A histidine clustered with two others marks the binding site on this target, a DinB-like domain-containing protein from unclassified Chloroflexota. The binder is an 82-residue miniprotein. All structures and effects described here are model predictions, plausible but never measured.

Target sequence: MPHPSETQDQILTRYAAGPDRVTSAINGLDDTQLDLTLSADSWSIRQLIHHIADGDYLWKEFLLRAAGEPEREFSLEWYWCLPQDEWVKRWSYAEREVSHSLALLIANRQHTLALLRQVPWLWERCLLIPTRQGGQERVTVGEVVEMQARHVEGHVEDIQKIRQAHRI

Starting binder: MALYVAELAFEVMEEVGSDEDRAVRAARKELKRKFGPHTEFTPELLRRVYRQYRRLAAEGNTLARNLDPEVLRELGLAADRF

Each mutant is built on and compared with the template, the best design so far, and replaces it only by improving on it. Mutated residues are the binder's, and the residues they touch are the target's.

## Mutant 1

Binder Leu8 rests on target Arg132, while Phe82 nestles among His51, Leu58, Tyr79 and their neighbours. Does L8M+F82L change the binder's hold?

Result: Yes, the predicted hold improves, making this the template. Met8 still meets Arg132, but Leu82 makes only a backbone hydrogen bond to Gln84. The contacts do not explain the gain.

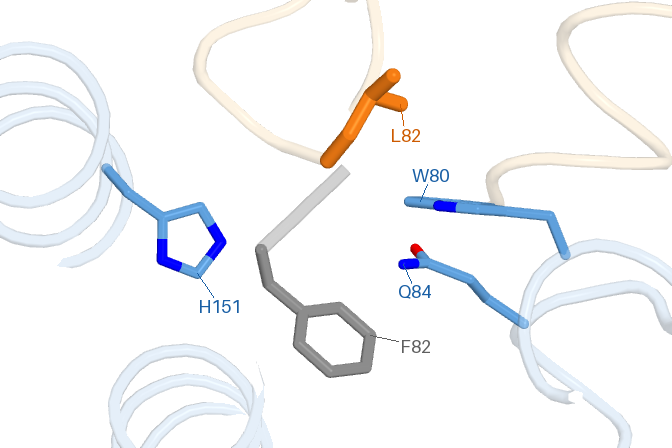
F82L near target Trp80, Gln84 and His151, with the old side chain gray, the new one orange and the target blue. These views use one predicted model apiece and draw its polar contacts as dashes; the text follows the consensus of the predictions, so the two can differ.

## Mutant 2

In this template, Leu77 grazes target Arg150 and Asp80 leans on it. Does L77E+D80N make a better or a worse binder?

Result: A worse one, by prediction. Glu77 rests against Arg150, while Asn80 only brushes Arg150, His151, Gly154 and His155. Losing the charge at position 80 may be the cost.

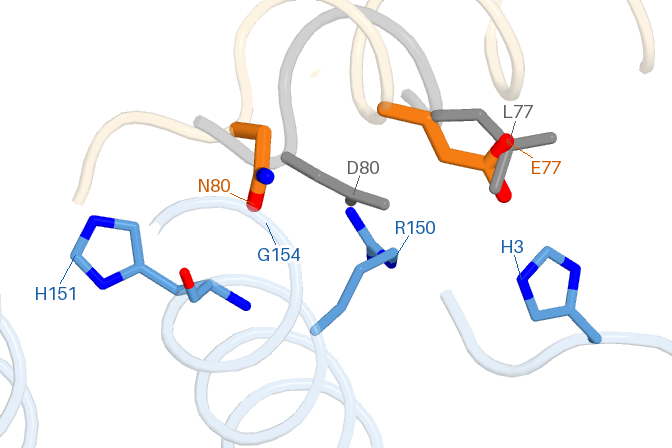
L77E+D80N near target Arg150, His151 and Gly154.

## Mutant 3

Lys34 hydrogen-bonds to the target backbone at Trp80 and Gln84; His38 bonds to Trp43's backbone and touches Leu48 and Asp158. Would skipping K34R+H38M mean missing a better binder?

Result: No, predicted binding is about the same. Arg34 bonds to the backbone of Trp80 and Cys81. Met38 loses the hydrogen bond but keeps its neighbours, so filling that space may suffice.

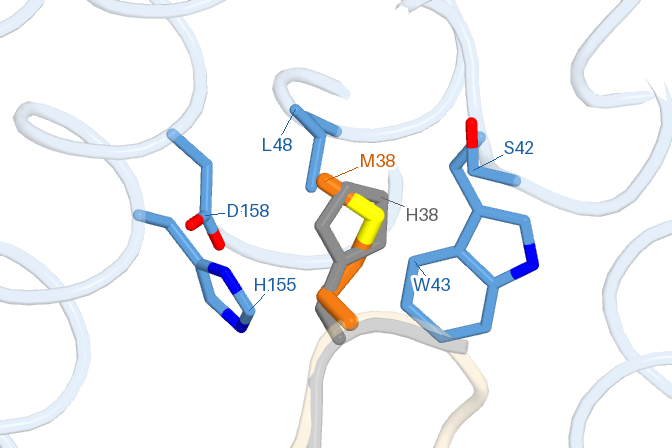
H38M near target Trp43, Leu48 and Asp158.

## Mutant 4

Leu77 still makes only glancing contact with target Arg150. Is L77E alone predicted to be the better binder?

Result: Yes, and it becomes the template. Glu77 forms a salt bridge with Arg150, a charge pairing that leucine cannot offer. This points to D80N as the liability in mutant 2.

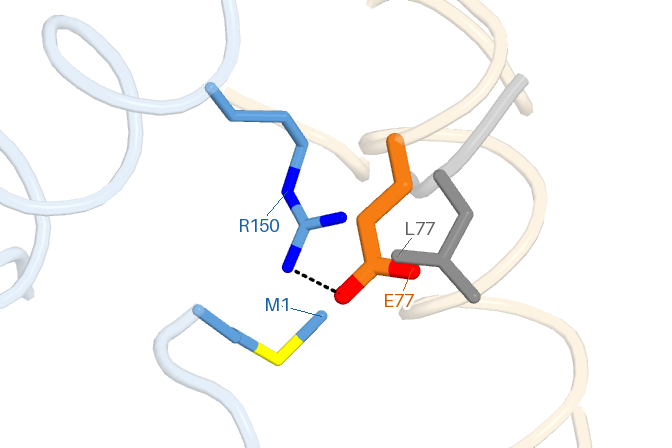
L77E near target Met1 and Arg150.

## Mutant 5

Glu11, on the binder's first helix, forms a salt bridge with target Arg132; Leu63 skims Gln133. Does E11G+L63M alter the grip?

Result: Yes, the modelled grip is far weaker. Met63 settles against Gln133, but Gly11 has no lasting contact. Glycine removes the charge pair and tends to destabilize helices, so it is the likelier cause.

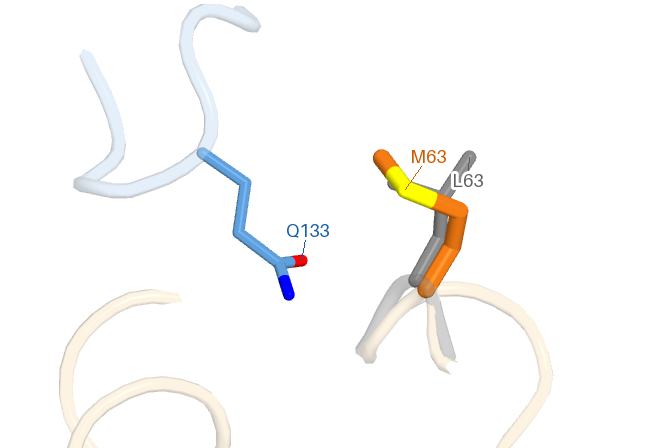
L63M beside target Gln133.

## Mutant 6

Arg33 grazes target Pro83, and Lys34 bonds to the backbone at Trp80 and Gln84. Glu70 has no steady partner, while Arg81 touches Met147 and bonds through its backbone to Trp59. Is R33Y+K34W+E70K+R81Q better or worse?

Result: Better, by prediction, and it is the new template. Tyr33 lies on Pro83, and Trp34 covers target Cys81, Leu82 and Pro83. Gln81 keeps the Trp59 bond, Lys70 stays free, and Glu77 loses its salt bridge. Aromatic rings plausibly suit this nonpolar patch, though no one mutation can take the credit.

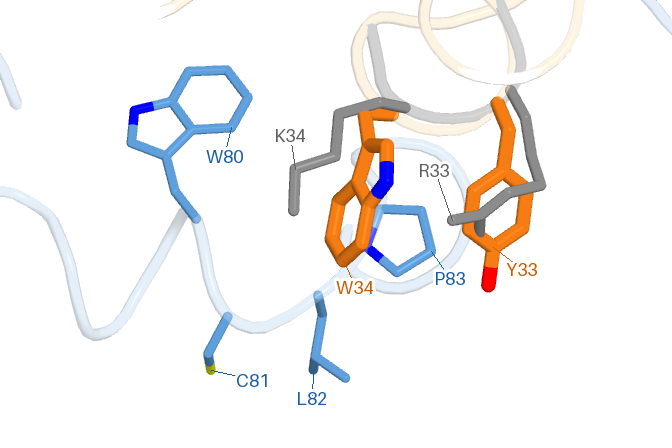
R33Y+K34W near target Cys81, Leu82 and Pro83.

## Mutant 7

Trp34 covers target residues 81 to 83, His38 touches Trp43, Leu48 and Asp158, and Gln81's backbone bonds to Trp59. Asp80 now hydrogen-bonds to His51, His151 and His155. Would passing over W34F+H38E+D80N+Q81Y forfeit an improvement?

Result: No, predicted binding falls sharply. Phe34 loses Cys81, Glu38 puts an acid beside Asp158, and Tyr81 trades Trp59 for Met147. Asn80 bonds to just one histidine, His155. Any of these could contribute.

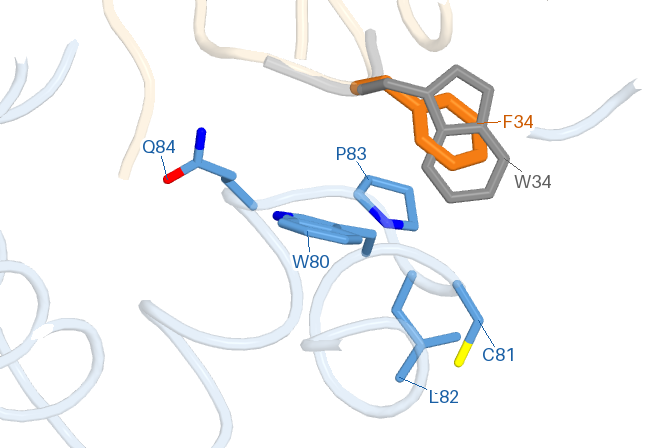
W34F near target Cys81, Leu82 and Pro83.

## Mutant 8

Binder Met1 sits among target Trp59, Ile129, Val139 and Met147, and Gln81's backbone bonds to Trp59. Is M1F+Q81R expected to bind better?

Result: No, it is predicted worse. Phe1 loses Ile129 and reaches Glu143 and Val144, while Arg81 exchanges the Trp59 bond for contact with target Trp80. Several backbone bonds elsewhere disappear, suggesting a shifted fit.

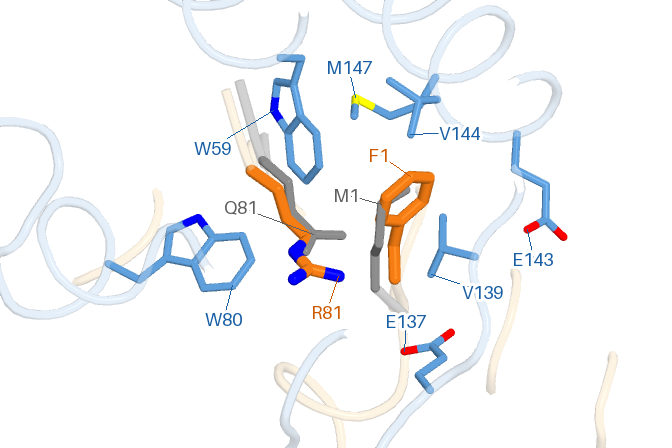
M1F+Q81R near target Trp59, Trp80, Val139 and Met147.

## Mutant 9

Met1 occupies that nonpolar pocket, Glu11 pairs with Arg132, Trp34 covers the Pro83 patch, and Phe35 touches target Trp80. Does M1Y+E11W+W34N+F35Y change the hold?

Result: Yes, the predicted hold is much weaker. Tyr1 stays in the pocket, but Trp11 finds no partner, Asn34 keeps only its backbone bond, and Tyr35 merely brushes Gln84. Losing a salt bridge and aromatic packing together probably explains it.

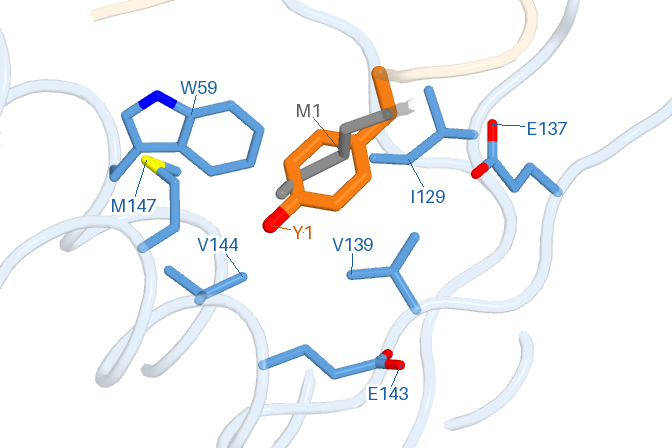
M1Y near target Trp59, Ile129, Val139 and Met147.

## Mutant 10

Leu3 lies on target Thr131 and Glu137, Tyr33 on Pro83, and Asp80 at the three histidines; Arg73 skims the target's N-terminus. Does L3M+Y33K+R73A+D80E help or hurt?

Result: It is predicted to hurt badly. The binder's placement is too uncertain to read contacts from. Glutamate may be too long for the histidine cluster, but that is only a guess.

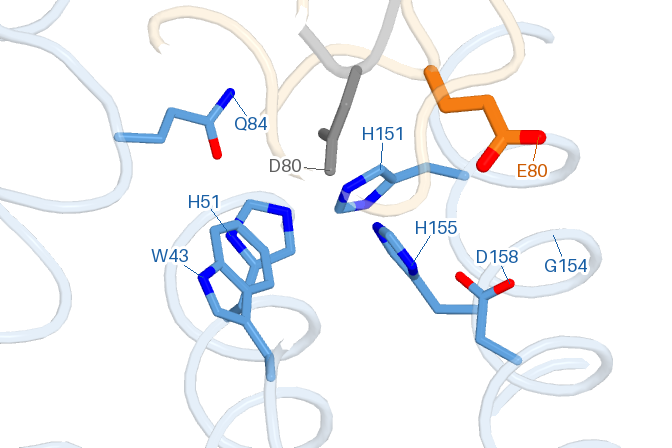
D80E near target His51, His151 and His155.

## Mutant 11

Glu7 hydrogen-bonds to target Thr131 and the backbone of Arg132 and Gln133, while Met8 rests on Arg132. Would leaving out E7D+M8Q lose a better binder?

Result: No, modelled binding declines. Asp7 still bonds to Arg132 and Gln133 but loses Thr131, probably because it is shorter. Gln8 keeps its contact with a more polar side chain.

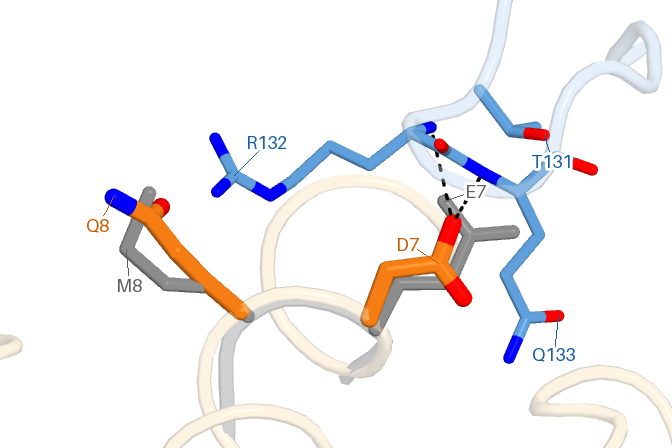
E7D+M8Q near target Thr131, Arg132 and Gln133.

## Mutant 12

Ala2 grazes target Glu137, Tyr4 bonds to Arg132, Asp80 engages the histidines, and binder Leu82 now sits among Gly55, Leu58, Trp59 and Tyr79. Is A2M+Y4N+D80R+L82R predicted to be better?

Result: No, worse. Met2 and Asn4 make backbone-mediated bonds. Arg80 leaves the histidines for a salt bridge with Asp158, and Arg82 keeps only a backbone bond to Trp59. Vacating both sites likely outweighs the new bonds.

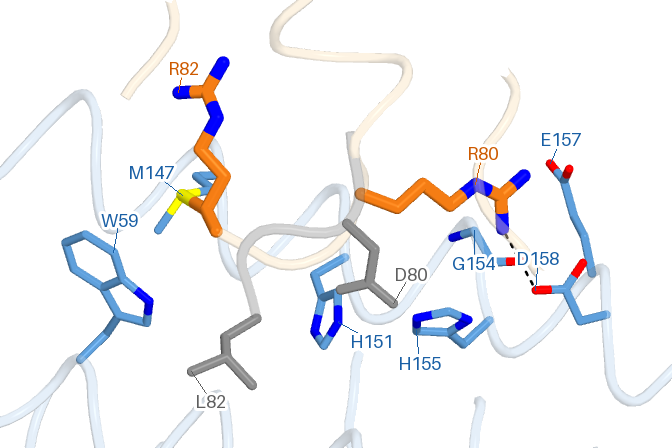
D80R+L82R near target Trp59, His151, His155 and Asp158.

## Mutant 13

Binder Leu82 fills the pocket beside target Leu58 and Tyr79. Does L82M hold on any differently?

Result: Not really; the prediction is comparable. Met82 keeps Gly55, Leu58 and Tyr79, loses Trp59, and adds His51 and Asp54. The pocket seems to accept either nonpolar chain.

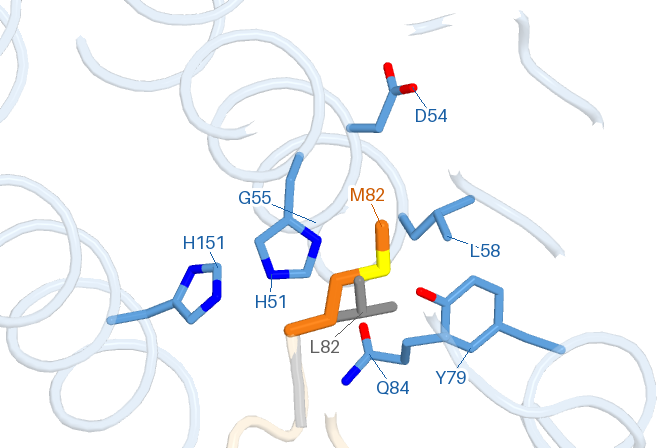
L82M near target His51, Leu58 and Tyr79.

## Mutant 14

Tyr33 lies against target Pro83. Does Y33S give a better or a worse binder?

Result: A worse one, by prediction. Ser33 hardly reaches Pro83, and binder Glu40 loses its salt bridge with Lys161. This lone mutation suggests that the ring's packing on proline matters.

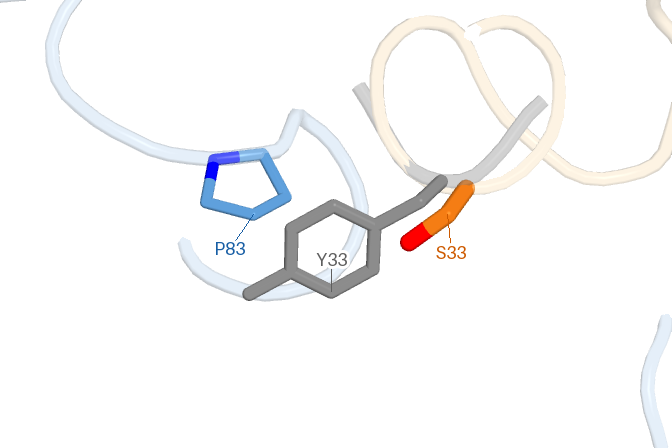
Y33S beside target Pro83.

## Mutant 15

Ala64's backbone bonds to target Gln133, and Asp80 to the three histidines. Would dropping A64L+D80R mean missing a gain?

Result: No, predicted binding drops steeply. Leu64 loses Gln133, as does binder Thr62. Arg80 pairs with Glu157 and Asp158 but lies near the like-charged Lys161. Those bridges appear not to make up for the lost bonds.

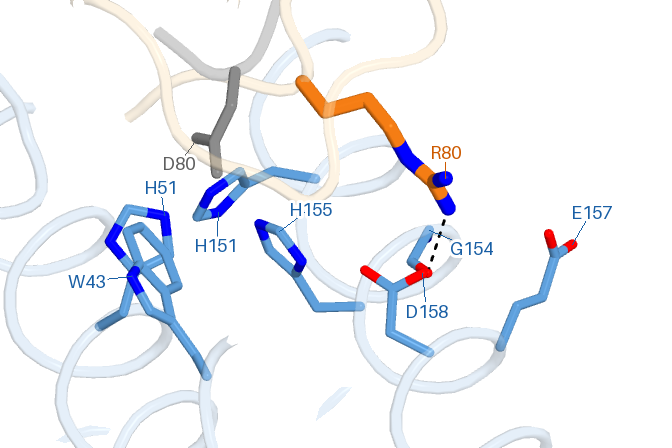
D80R near target His155, Glu157 and Asp158.

## Mutant 16

Tyr4 bonds to target Arg132, Phe35 touches Trp80, Gly36 skims Trp43, and His38 lies against Trp43, Leu48 and Asp158. Is Y4H+F35H+G36W+H38Q expected to be better?

Result: No, it is predicted far worse. His4 loses the Arg132 hydrogen bond, and His35 loses Trp80. Trp36 takes over His38's neighbours, leaving Gln38 on Ser42. Bulk in place of glycine may distort the loop.

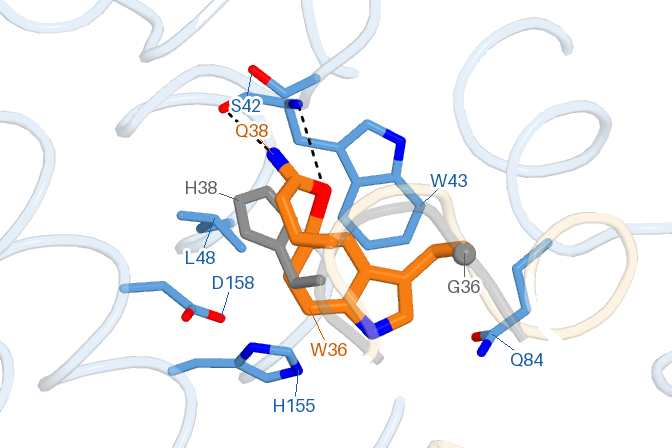
G36W+H38Q near target Ser42, Trp43, Leu48 and Asp158.

## Mutant 17

Asp80 bonds to target His51, His151 and His155. Does D80H alone change the hold?

Result: Yes, the predicted hold is far weaker. His80 only grazes His151, and binder Met1 loses part of its pocket. A compact carboxylate can accept several hydrogen bonds at once, which a bulkier ring apparently cannot match here.

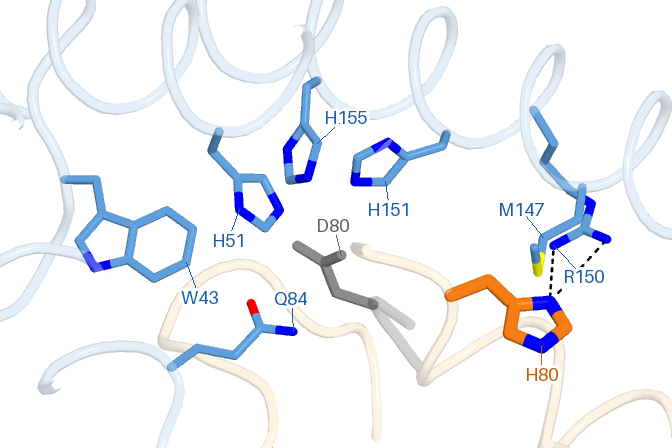
D80H near target His51, His151 and His155.

## Mutant 18

Arg73 brushes target Met1 and His3, while Asp80 engages the histidines. Is R73M+D80L better or worse?

Result: Much worse, by prediction. Met73 touches Pro2, and Leu80 rests on Gly154 and His155. Leucine's side chain cannot hydrogen-bond, which likely accounts for much of the loss.

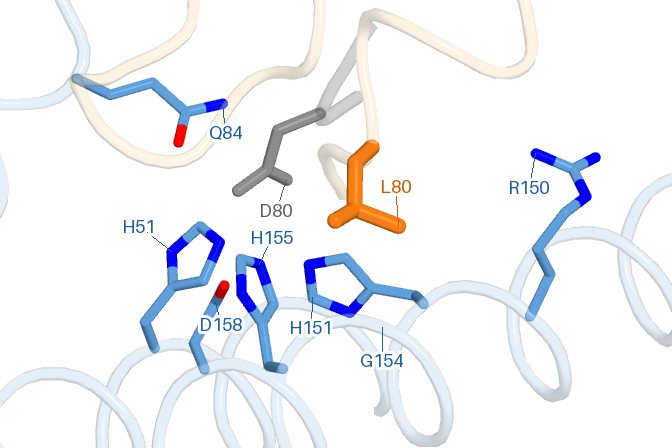
D80L near target His151, Gly154 and His155.

## What this target wants

The best design is mutant 6, carrying L8M+R33Y+K34W+E70K+L77E+R81Q+F82L. It is predicted to bind far better than the start, with a confidently modelled interface.

Final binder: MALYVAEMAFEVMEEVGSDEDRAVRAARKELKYWFGPHTEFTPELLRRVYRQYRRLAAEGNTLARNLDPKVLRELGEAADQL

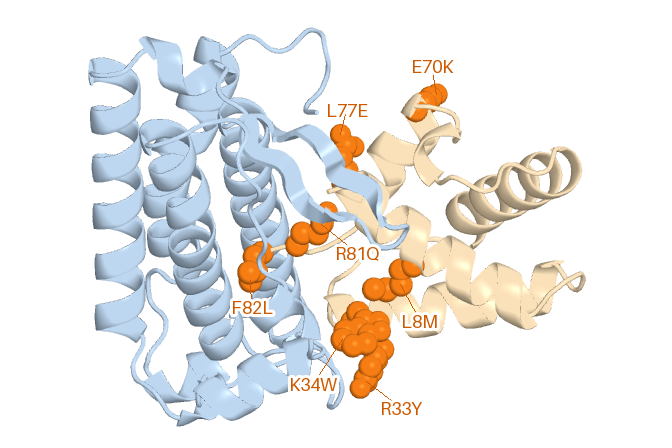
The final complex, with the target pale blue, the binder pale orange and side chains that differ from the start as orange spheres.

Above all, the predictions favor aspartate at binder position 80, facing target His51, His151 and His155. Every mutant that replaced it fared worse, though only D80H was tested alone.

They also favor acids near the target's arginines: Glu7 and Glu11 at the Arg132 loop, alongside Tyr4, and Glu77 by Arg150. Aromatics at binder positions 33 to 35 suit the target's Trp80 to Pro83 stretch. Leucine or methionine at position 82 fits beside Leu58 and Tyr79, and binder Met1 suits the pocket at Ile129 and Val139.

The predictions argue against shrinking Tyr33. Less certainly, since these mutations came in groups, they discourage removing Glu11's charge, shortening Glu7, putting arginine at position 82, or adding bulk at Gly36 and Ala64.